Target, a SPOR domain-containing protein from Pigmentiphaga humi: MKKLVQTALVALGLSVAMACQAAETPEPGQRMSPEQLAQWGQLRSYTAGSSRLRVLPVPPADGEGVLLLSSQDVVGLSRNEVLVVGASEDQVRAAASVPAPVSVQYMAPTGSALLRYAEFGQAVAALKALKTNLPGATVRLPVQWEKTPVPR

Starting binder: SDDDDEEYIELLDDGDFDEISREEDATVFLSKILKEYPDADLTFRYKKDGNREVALFILREPDTGEIIFLLFDKVDGKLDGYYKLYSDDDD

Predicted complex (target, then binder):
Amino acid sequence: MKKLVQTALVALGLSVAMACQAAETPEPGQRMSPEQLAQWGQLRSYTAGSSRLRVLPVPPADGEGVLLLSSQDVVGLSRNEVLVVGASEDQVRAAASVPAPVSVQYMAPTGSALLRYAEFGQAVAALKALKTNLPGATVRLPVQWEKTPVPR
Amino acid sequence: SDDDDEEYIELLDDGDFDEISREEDATVFLSKILKEYPDADLTFRYKKDGNREVALFILREPDTGEIIFLLFDKVDGKLDGYYKLYSDDDD
Repeated sequence: MKKLVQTALVALGLSVAMACQAAETPEPGQRMSPEQLAQWGQLRSYTAGSSRLRVLPVPPADGEGVLLLSSQDVVGLSRNEVLVVGASEDQVRAAASVPAPVSVQYMAPTGSALLRYAEFGQAVAALKALKTNLPGATVRLPVQWEKTPVPR
Repeated sequence: SDDDDEEYIELLDDGDFDEISREEDATVFLSKILKEYPDADLTFRYKKDGNREVALFILREPDTGEIIFLLFDKVDGKLDGYYKLYSDDDD
């Protein structure tokens, strides 16, 4: 009982601290104003598929991945991941040598691989390389553009 | 978080999803949807807990507001697939 209560209190305390930081951190779905963007100057840009994405200098609240800005100044979240569907695990691992992912998770029943990268630029480069090296597979770079919707 | 994962599992129990035809391989169905919506925003969530794996794909077409939920639930090696099509706007 004491250990569970202490764990809950620590988790609650951490959540409060994270909420305070999150109130200042842009969230997926938020539209940034010109005044907010002006404080950061020129942002690094990437082309991922048909999308031009800019990287915000502020990390996500949980510290994993990057906050992105769409052409309409909407905030998105990437965890530096690339999704491959329709290739075998061996094909994916062979095709993903440059850049090398931090991890590869493969779900055989769906034929899907999730590749995670240390940096967003690596994920973008991998998106391009995997599309070239696995032309029969579907290759996407997931970005969360809003809080996760629920069916209505 | 555990709350998010439990929410998606509850959606399966709610019965609002349509089953993916067992005549079609889950990889083939997933690939077709991803290719049909190449510009859709993609959110992906995955959890493995013991012998259960749940993968959720959410595609949102920004121009039309169409949303596709694809949920794959594997328990003890058996895969079941579910989907729901939804639109934010009437037209």

The site centers on target strands carrying hydrophobic Leu83, Val85, Met107 and Leu114, along with Thr138 and Arg140. Beside them lie Pro109, Thr110 and Gly111, and a long loop runs from Pro142 to Arg152. The binder meets the strands mainly with its third helix and its sheet. All structures and binding outcomes here are computed, not measured. Each round makes replacements in the baseline, the best design so far.

## Round 1: Position 34

Leu34→Ala gives a poorer predicted binder. In the baseline, this leucine on the third helix rests against target Val85 and Thr138. The variant cannot be placed reliably, but alanine's methyl group is probably too short to cover that surface.

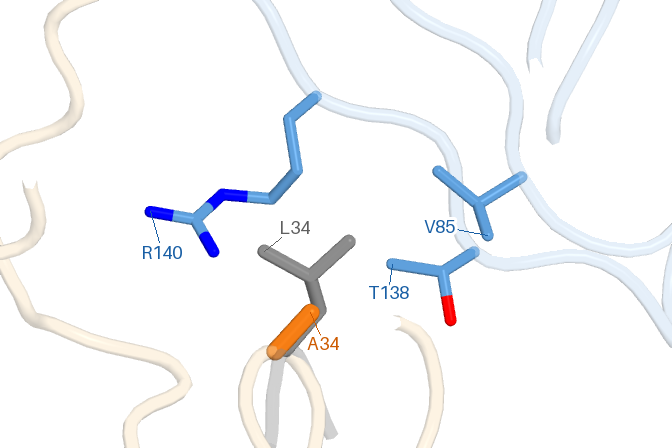
Leu34→Ala near target Val85, Thr138 and Arg140, with the old side chain gray, the new one orange and target residues blue. Here and below, any dashes link polar atoms that lie close in one sampled model; a bond that most other predictions lack is treated as absent in the text.

## Round 2: Positions 8, 34, 44 and 79

With Tyr8→Arg, Leu34→Tyr, Phe44→Tyr and Leu79→Phe, predicted binding is much weaker. The original residues contact target Thr148, Val85 and Thr138, Met107 and Leu114, and Pro109, respectively. No dependable complex emerges. Extra bulk at 34 or a hydroxyl in the greasy surroundings of 44 could be responsible, but the effects cannot be separated.

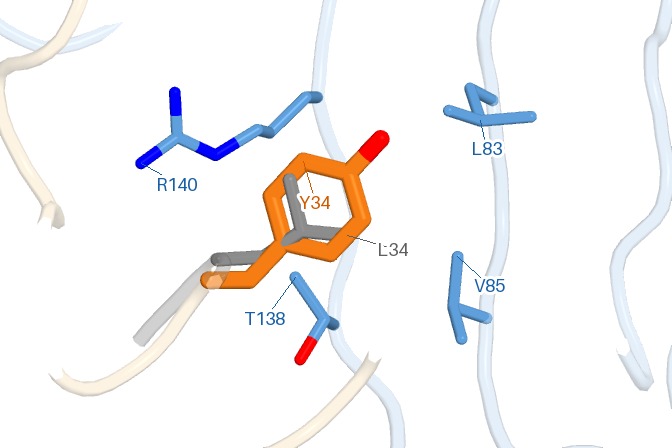
Leu34→Tyr beside target Leu83, Val85, Thr138 and Arg140.

## Round 3: Position 30

Leu30→Tyr sharply decreases predicted affinity. Binder Leu30 sits one helical turn from Leu34 and shares its partner, target Val85. The variant's placement is uncertain, so the explanation is an inference: a long, rigid ring may not fit where a branched aliphatic side chain does.

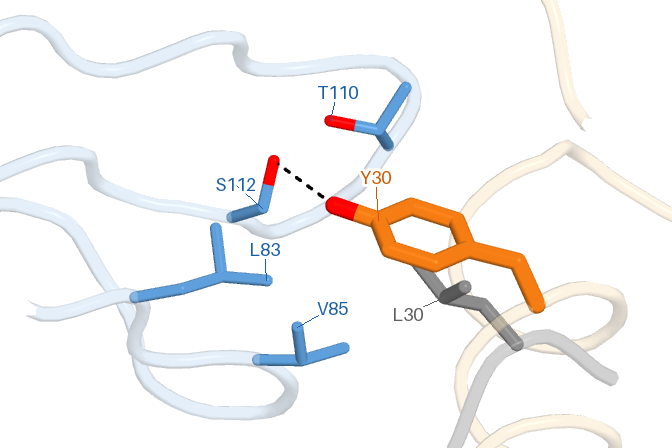
Leu30→Tyr with target Leu83, Val85, Thr110 and Ser112.

## Round 4: Positions 27, 44, 53 and 72

Together, Thr27→Tyr, Phe44→Gly, Glu53→Met and Phe72→Tyr are predicted to diminish binding greatly. Binder Thr27 normally nestles against target Thr110 and Gly111, hydrogen bonding to their backbone. Phe72 also meets target Thr110, while Glu53 has no regular partner. The new complex is unresolved, but crowding at 27 and removal of the ring at 44 are both plausible causes.

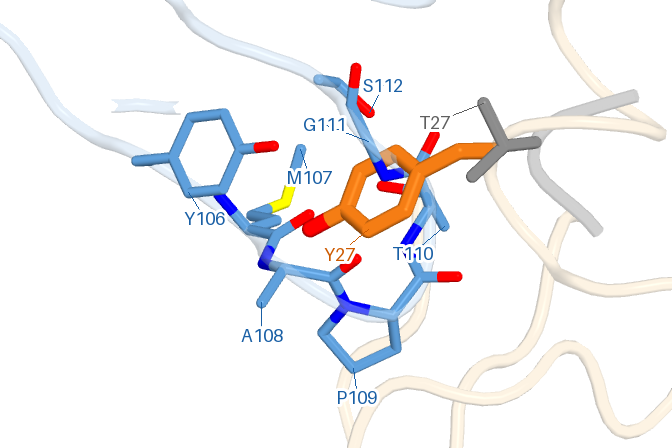
Thr27→Tyr, with the variant laid onto the earlier design's pose, near target Pro109, Thr110 and Gly111.

## Round 5: Positions 38, 42, 72 and 88

Pro38→Glu, Leu42→Tyr, Phe72→Leu and Asp88→Ser yield a poorer predicted binder. Leu42, in the binder's second strand, lies against target Arg140 and Pro142 and pairs its backbone with target Val143. A tyrosine might disturb that pairing, or the smaller residue at 72 might cover target Thr110 less well. Without a trustworthy pose, neither idea can be checked.

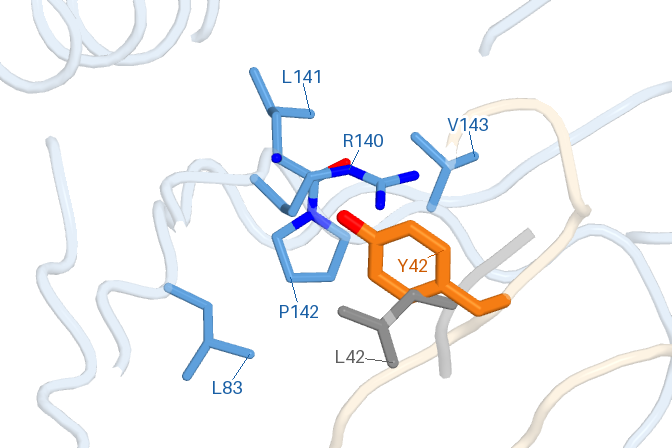
Leu42→Tyr near target Arg140, Pro142 and Val143.

## Round 6: Position 7

Glu7→Asp leaves predicted affinity about the same. The glutamate, in the binder's first helix, reaches target Val150, whereas the shorter aspartate keeps no regular contact. That peripheral touch appears dispensable. The starting design remains the baseline.

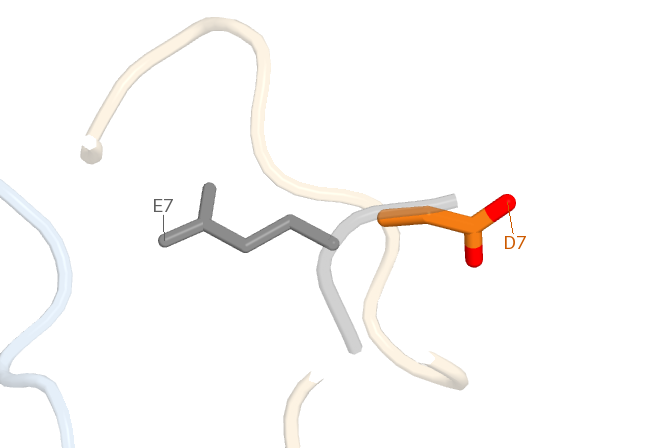
Glu7→Asp, with the old binder laid onto the new pose and no target residue close enough to draw.

## Round 7: Position 38

Pro38→Glu alone increases predicted affinity. Both residues at this loop position only graze target Arg140, so no new salt bridge explains the gain. Elsewhere, binder Ala26 now meets target Thr110, Thr27 adds a hydrogen bond to the backbone of target Pro109, and Phe44 reaches target Leu83. A freer loop, or a negative charge near the arginine, may help the binder settle.

This design becomes the baseline. It also suggests that the loss in round 5 comes from the other replacements.

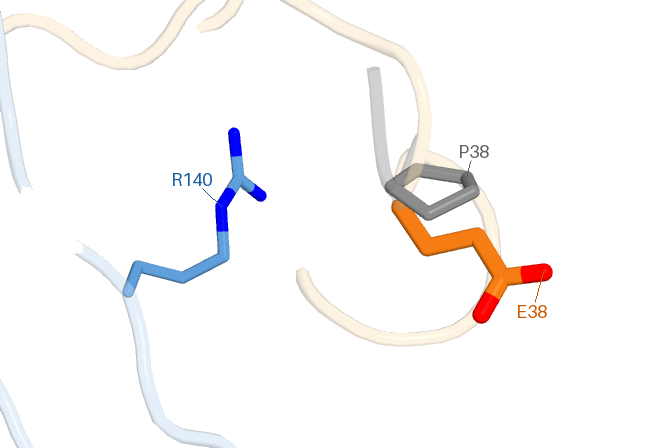
Pro38→Glu next to target Arg140.

## Round 8: Position 55

Ala55→Leu makes no clear difference to predicted binding. From the third strand, leucine engages target Met107 and Thr110, where alanine only brushes Met107. Binder Tyr46 also gains a hydrogen bond to target Gln105. However, Thr27 loses its bond to target Pro109, Phe44 leaves target Leu83, and Ile58 leaves target Pro149. Gains and losses may cancel, and the replacement is not kept.

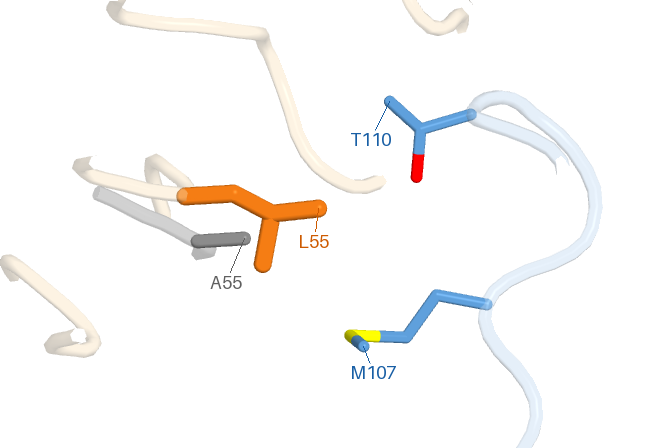
Ala55→Leu facing target Met107 and Thr110.

## Round 9: Positions 26 and 45

Predicted binding is weaker with Ala26→Leu and Arg45→Asn. Binder Ala26 fits against target Thr110, and the larger leucine does not maintain that contact. Asparagine likewise gives up the arginine's faint contact with target Thr148. Either could matter, and a bigger side chain evidently does not guarantee more contact.

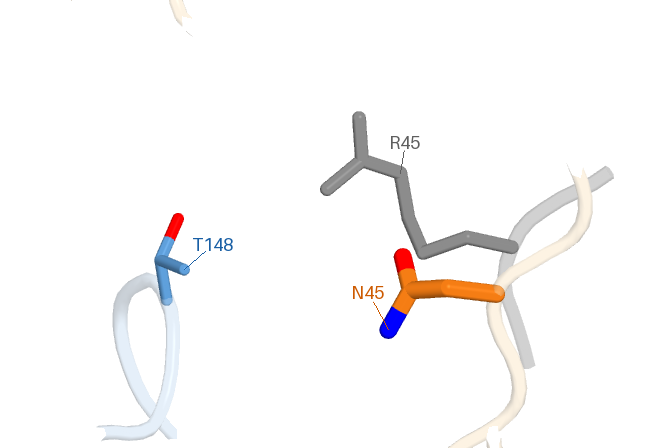
Arg45→Asn near target Thr148.

## Round 10: Positions 60 and 72

Arg60→Ala with Phe72→His decreases predicted affinity. Binder Arg60 forms a salt bridge with target Glu146 in the starting design, though it only skims that residue in the current baseline, and alanine loses it altogether. His72 retains target Thr110 and adds Pro109.

Binder Leu34 and Tyr37 gain backbone hydrogen bonds to target Arg140 and Lys35 meets target Thr138, while Thr27 loses its bond to target Pro109. These contacts do not readily explain the decline, which may reflect the lost charge or the more polar ring.

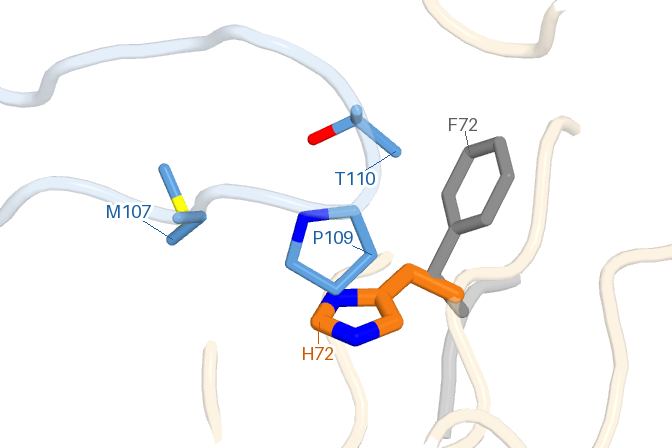
Phe72→His beside target Met107, Pro109 and Thr110.

## Round 11: Positions 27, 35, 38 and 59

Thr27→Asn, Lys35→Gln, Glu38→Gln and Leu59→Ala produce a far poorer predicted binder, with no reliable docking arrangement. Of the original residues, only Thr27 has substantial contacts, bonding to the backbone of target Pro109, Thr110 and Gly111. Asparagine can also form hydrogen bonds, but its geometry may not suit this spot. The other replacements could contribute, including through the binder's own fold.

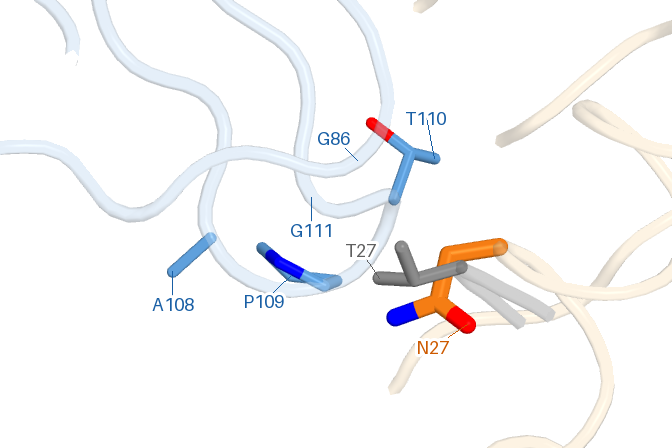
Thr27→Asn near target Pro109, Thr110 and Gly111.

## Round 12: Positions 17, 38, 42 and 79

After Phe17→Thr, Glu38→Met, Leu42→Gly and Leu79→Val, predicted affinity decreases steeply. The binder adopts a different pose, in which position 17 loses target Pro151 and position 79 loses target Pro109. Gly42 stays only loosely near target Pro142 and Val143, and the backbone pairing disappears. Met38 gains side-chain contact and a backbone hydrogen bond with target Arg140, apparently too little to offset the losses.

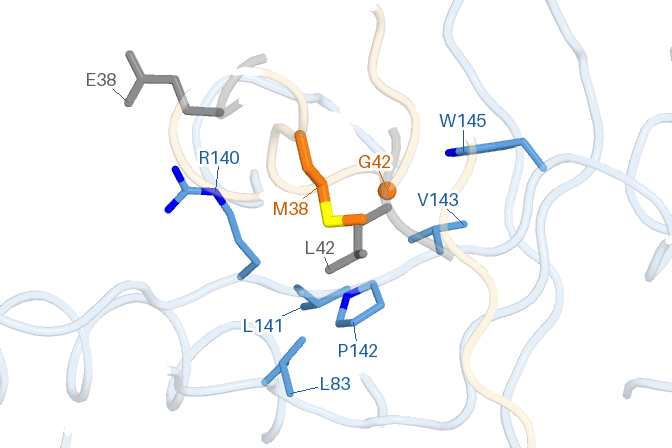
Leu42→Gly and Glu38→Met around target Arg140, Pro142, Val143 and Trp145.

## Round 13: Positions 24, 54, 55 and 75

Glu24→Met, Val54→Ile, Ala55→Leu and Val75→Glu are together predicted to boost binding. The pose shifts, with binder Leu55 again covering target Met107 and Thr110, and Tyr46 bonding to target Gln105. Met24 and Ile54 have no lasting target contacts, and Glu75 just brushes target Pro109. Binder Thr27 and Lys74 lose their contacts with that proline, and Phe44 loses target Leu83.

Since Ala55→Leu alone is neutral, the gain seems to need at least one of its companions. All four pass into the new baseline.

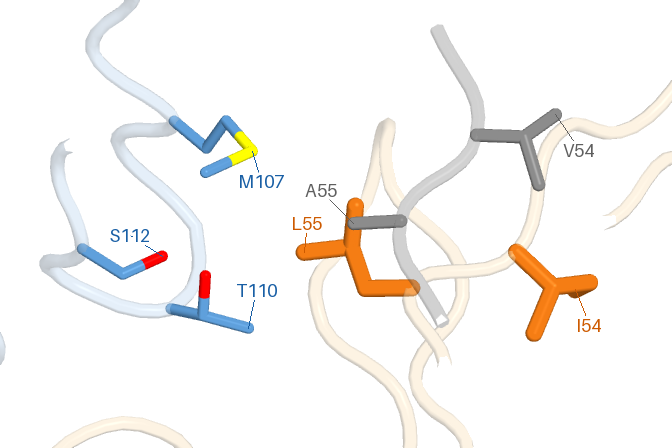
Ala55→Leu and Val54→Ile near target Met107, Thr110 and Ser112.

## Round 14: Positions 27 and 69

The pair Thr27→Asp and Phe69→Ser makes predicted binding weaker. In a shifted pose, Asp27 still touches target Thr110 but no longer hydrogen bonds to the backbone there or at Gly111. Unlike threonine's hydroxyl, a carboxylate cannot donate a hydrogen bond. Meanwhile, Ser69 loses the contact that the phenylalanine ring makes with target Pro151. Both changes may be costly.

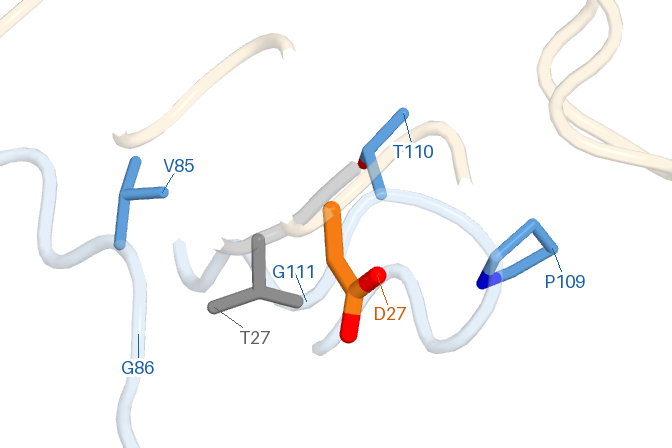
Thr27→Asp with target Val85, Pro109, Thr110 and Gly111.

## Round 15: Positions 46 and 76

Tyr46→Ala and Asp76→Asn leave predicted binding essentially unchanged. Alanine gives up both the hydrogen bond to target Gln105 and the contact with target Met107, while position 76 stays marginally close to target Pro109. The tyrosine thus seems less important than its contacts suggest. Neither replacement is kept.

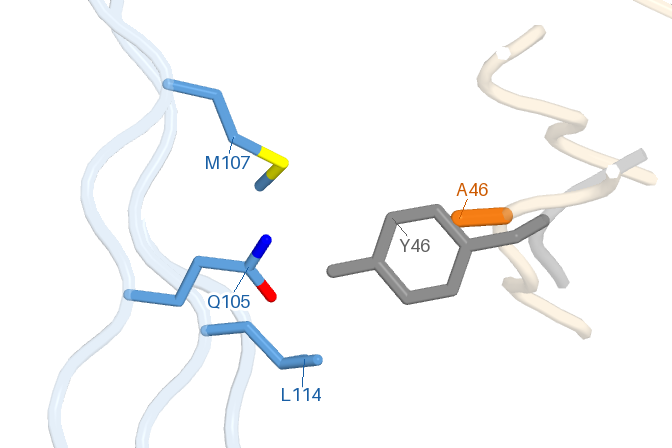
Tyr46→Ala opposite target Gln105, Met107 and Leu114.

## Round 16: Position 44

Phe44→Leu is predicted to diminish binding. The phenylalanine spans target Met107, Leu114 and Pro142, whereas leucine reaches only the last two. Binder Leu55 also loses target Thr110. New contacts from binder Lys47 to the backbone of target Pro151, and from Ile58 to target Thr148, do not compensate. This hydrophobic patch appears to need the breadth of the ring.

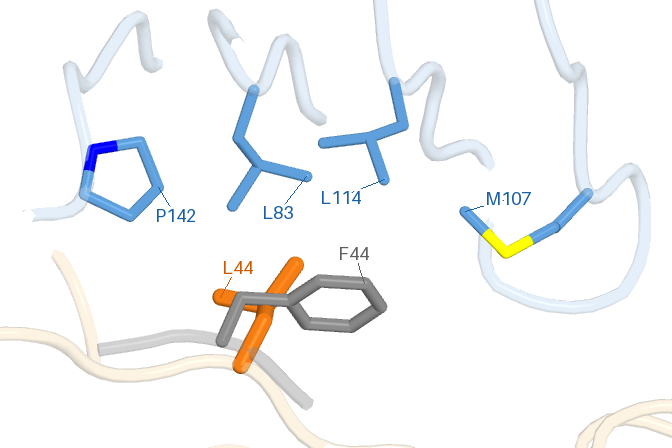
Phe44→Leu among target Leu83, Met107, Leu114 and Pro142.

## Round 17: Position 49

With Asp49→Ser, predicted affinity holds roughly level. Neither side chain at this second-strand position engages the target, and a new contact between binder Ile58 and target Thr148 brings no evident benefit. The baseline keeps its aspartate.

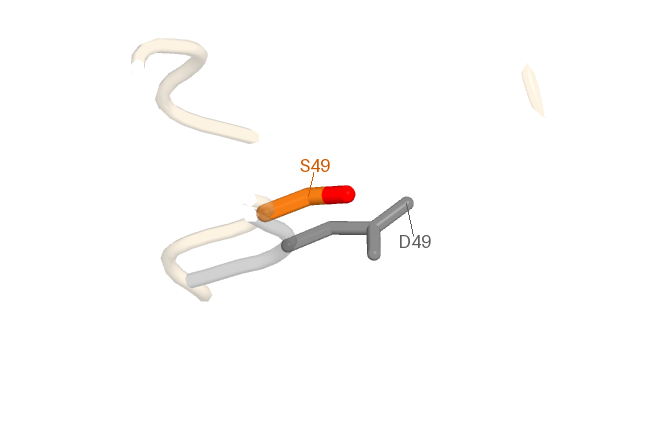
Asp49→Ser, with no target residue close enough to draw.

## Round 18: Positions 18 and 86

Asp18→Glu with Tyr86→Lys gives a better predicted binder. Neither position contacts the target consistently before or after, so the interface does not explain the improvement. Glutamate suits a helix better than aspartate and might steady the binder's second helix, but the two replacements are not tested separately. Both are kept.

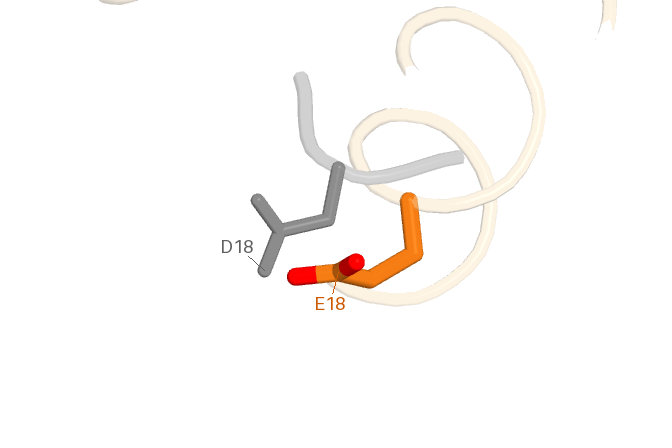
Asp18→Glu, with no target residue near enough to show.

## The resulting design

The round 18 design is the best overall, with far stronger predicted binding than the start and a confidently modelled interface. It carries Asp18→Glu, Glu24→Met, Pro38→Glu, Val54→Ile, Ala55→Leu, Val75→Glu and Tyr86→Lys.

Final binder: SDDDDEEYIELLDDGDFEEISREMDATVFLSKILKEYEDADLTFRYKKDGNREILLFILREPDTGEIIFLLFDKEDGKLDGYYKLKSDDDD

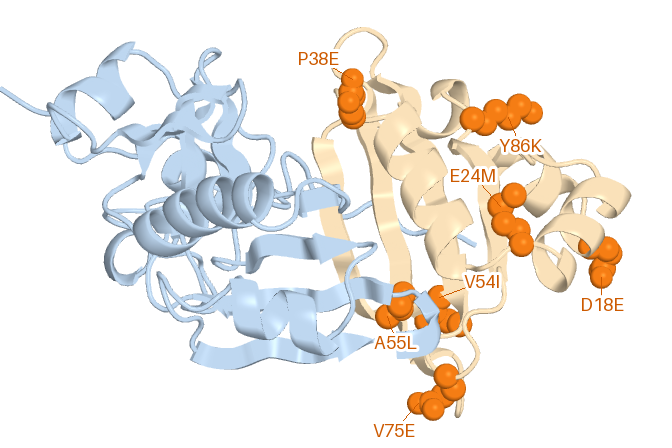
The whole final complex, with the target pale blue, the binder pale orange and side chains that differ from the start as orange spheres.

## What this target wants

The predictions favor a closely fitted hydrophobic center. Single replacements give the firmest evidence: binder positions 30 and 34 suit leucine against target Val85, and position 44 suits phenylalanine across target Met107, Leu114 and Pro142. Tyrosine at 30, alanine at 34 and leucine at 44 all weaken predicted binding.

Combined replacements point, less certainly, to keeping Thr27 as a small hydrogen-bonding side chain at the backbone of target Thr110 and Gly111, and Leu42 where the binder strand pairs with target Val143. They also favor Ala26 and Phe72 beside target Thr110, Phe69 on target Pro151, and Arg60 opposite target Glu146. Leu55 against target Met107 belongs to a favorable combination but does not help alone.

Around this center, the predictions prefer glutamate to proline at binder position 38 and tolerate the changes tried at 7, 46, 49 and 76. They favor adjusting these margins and the positions outside the interface, while avoiding added bulk in the helix contacts or smaller side chains at 34, 42 and 44.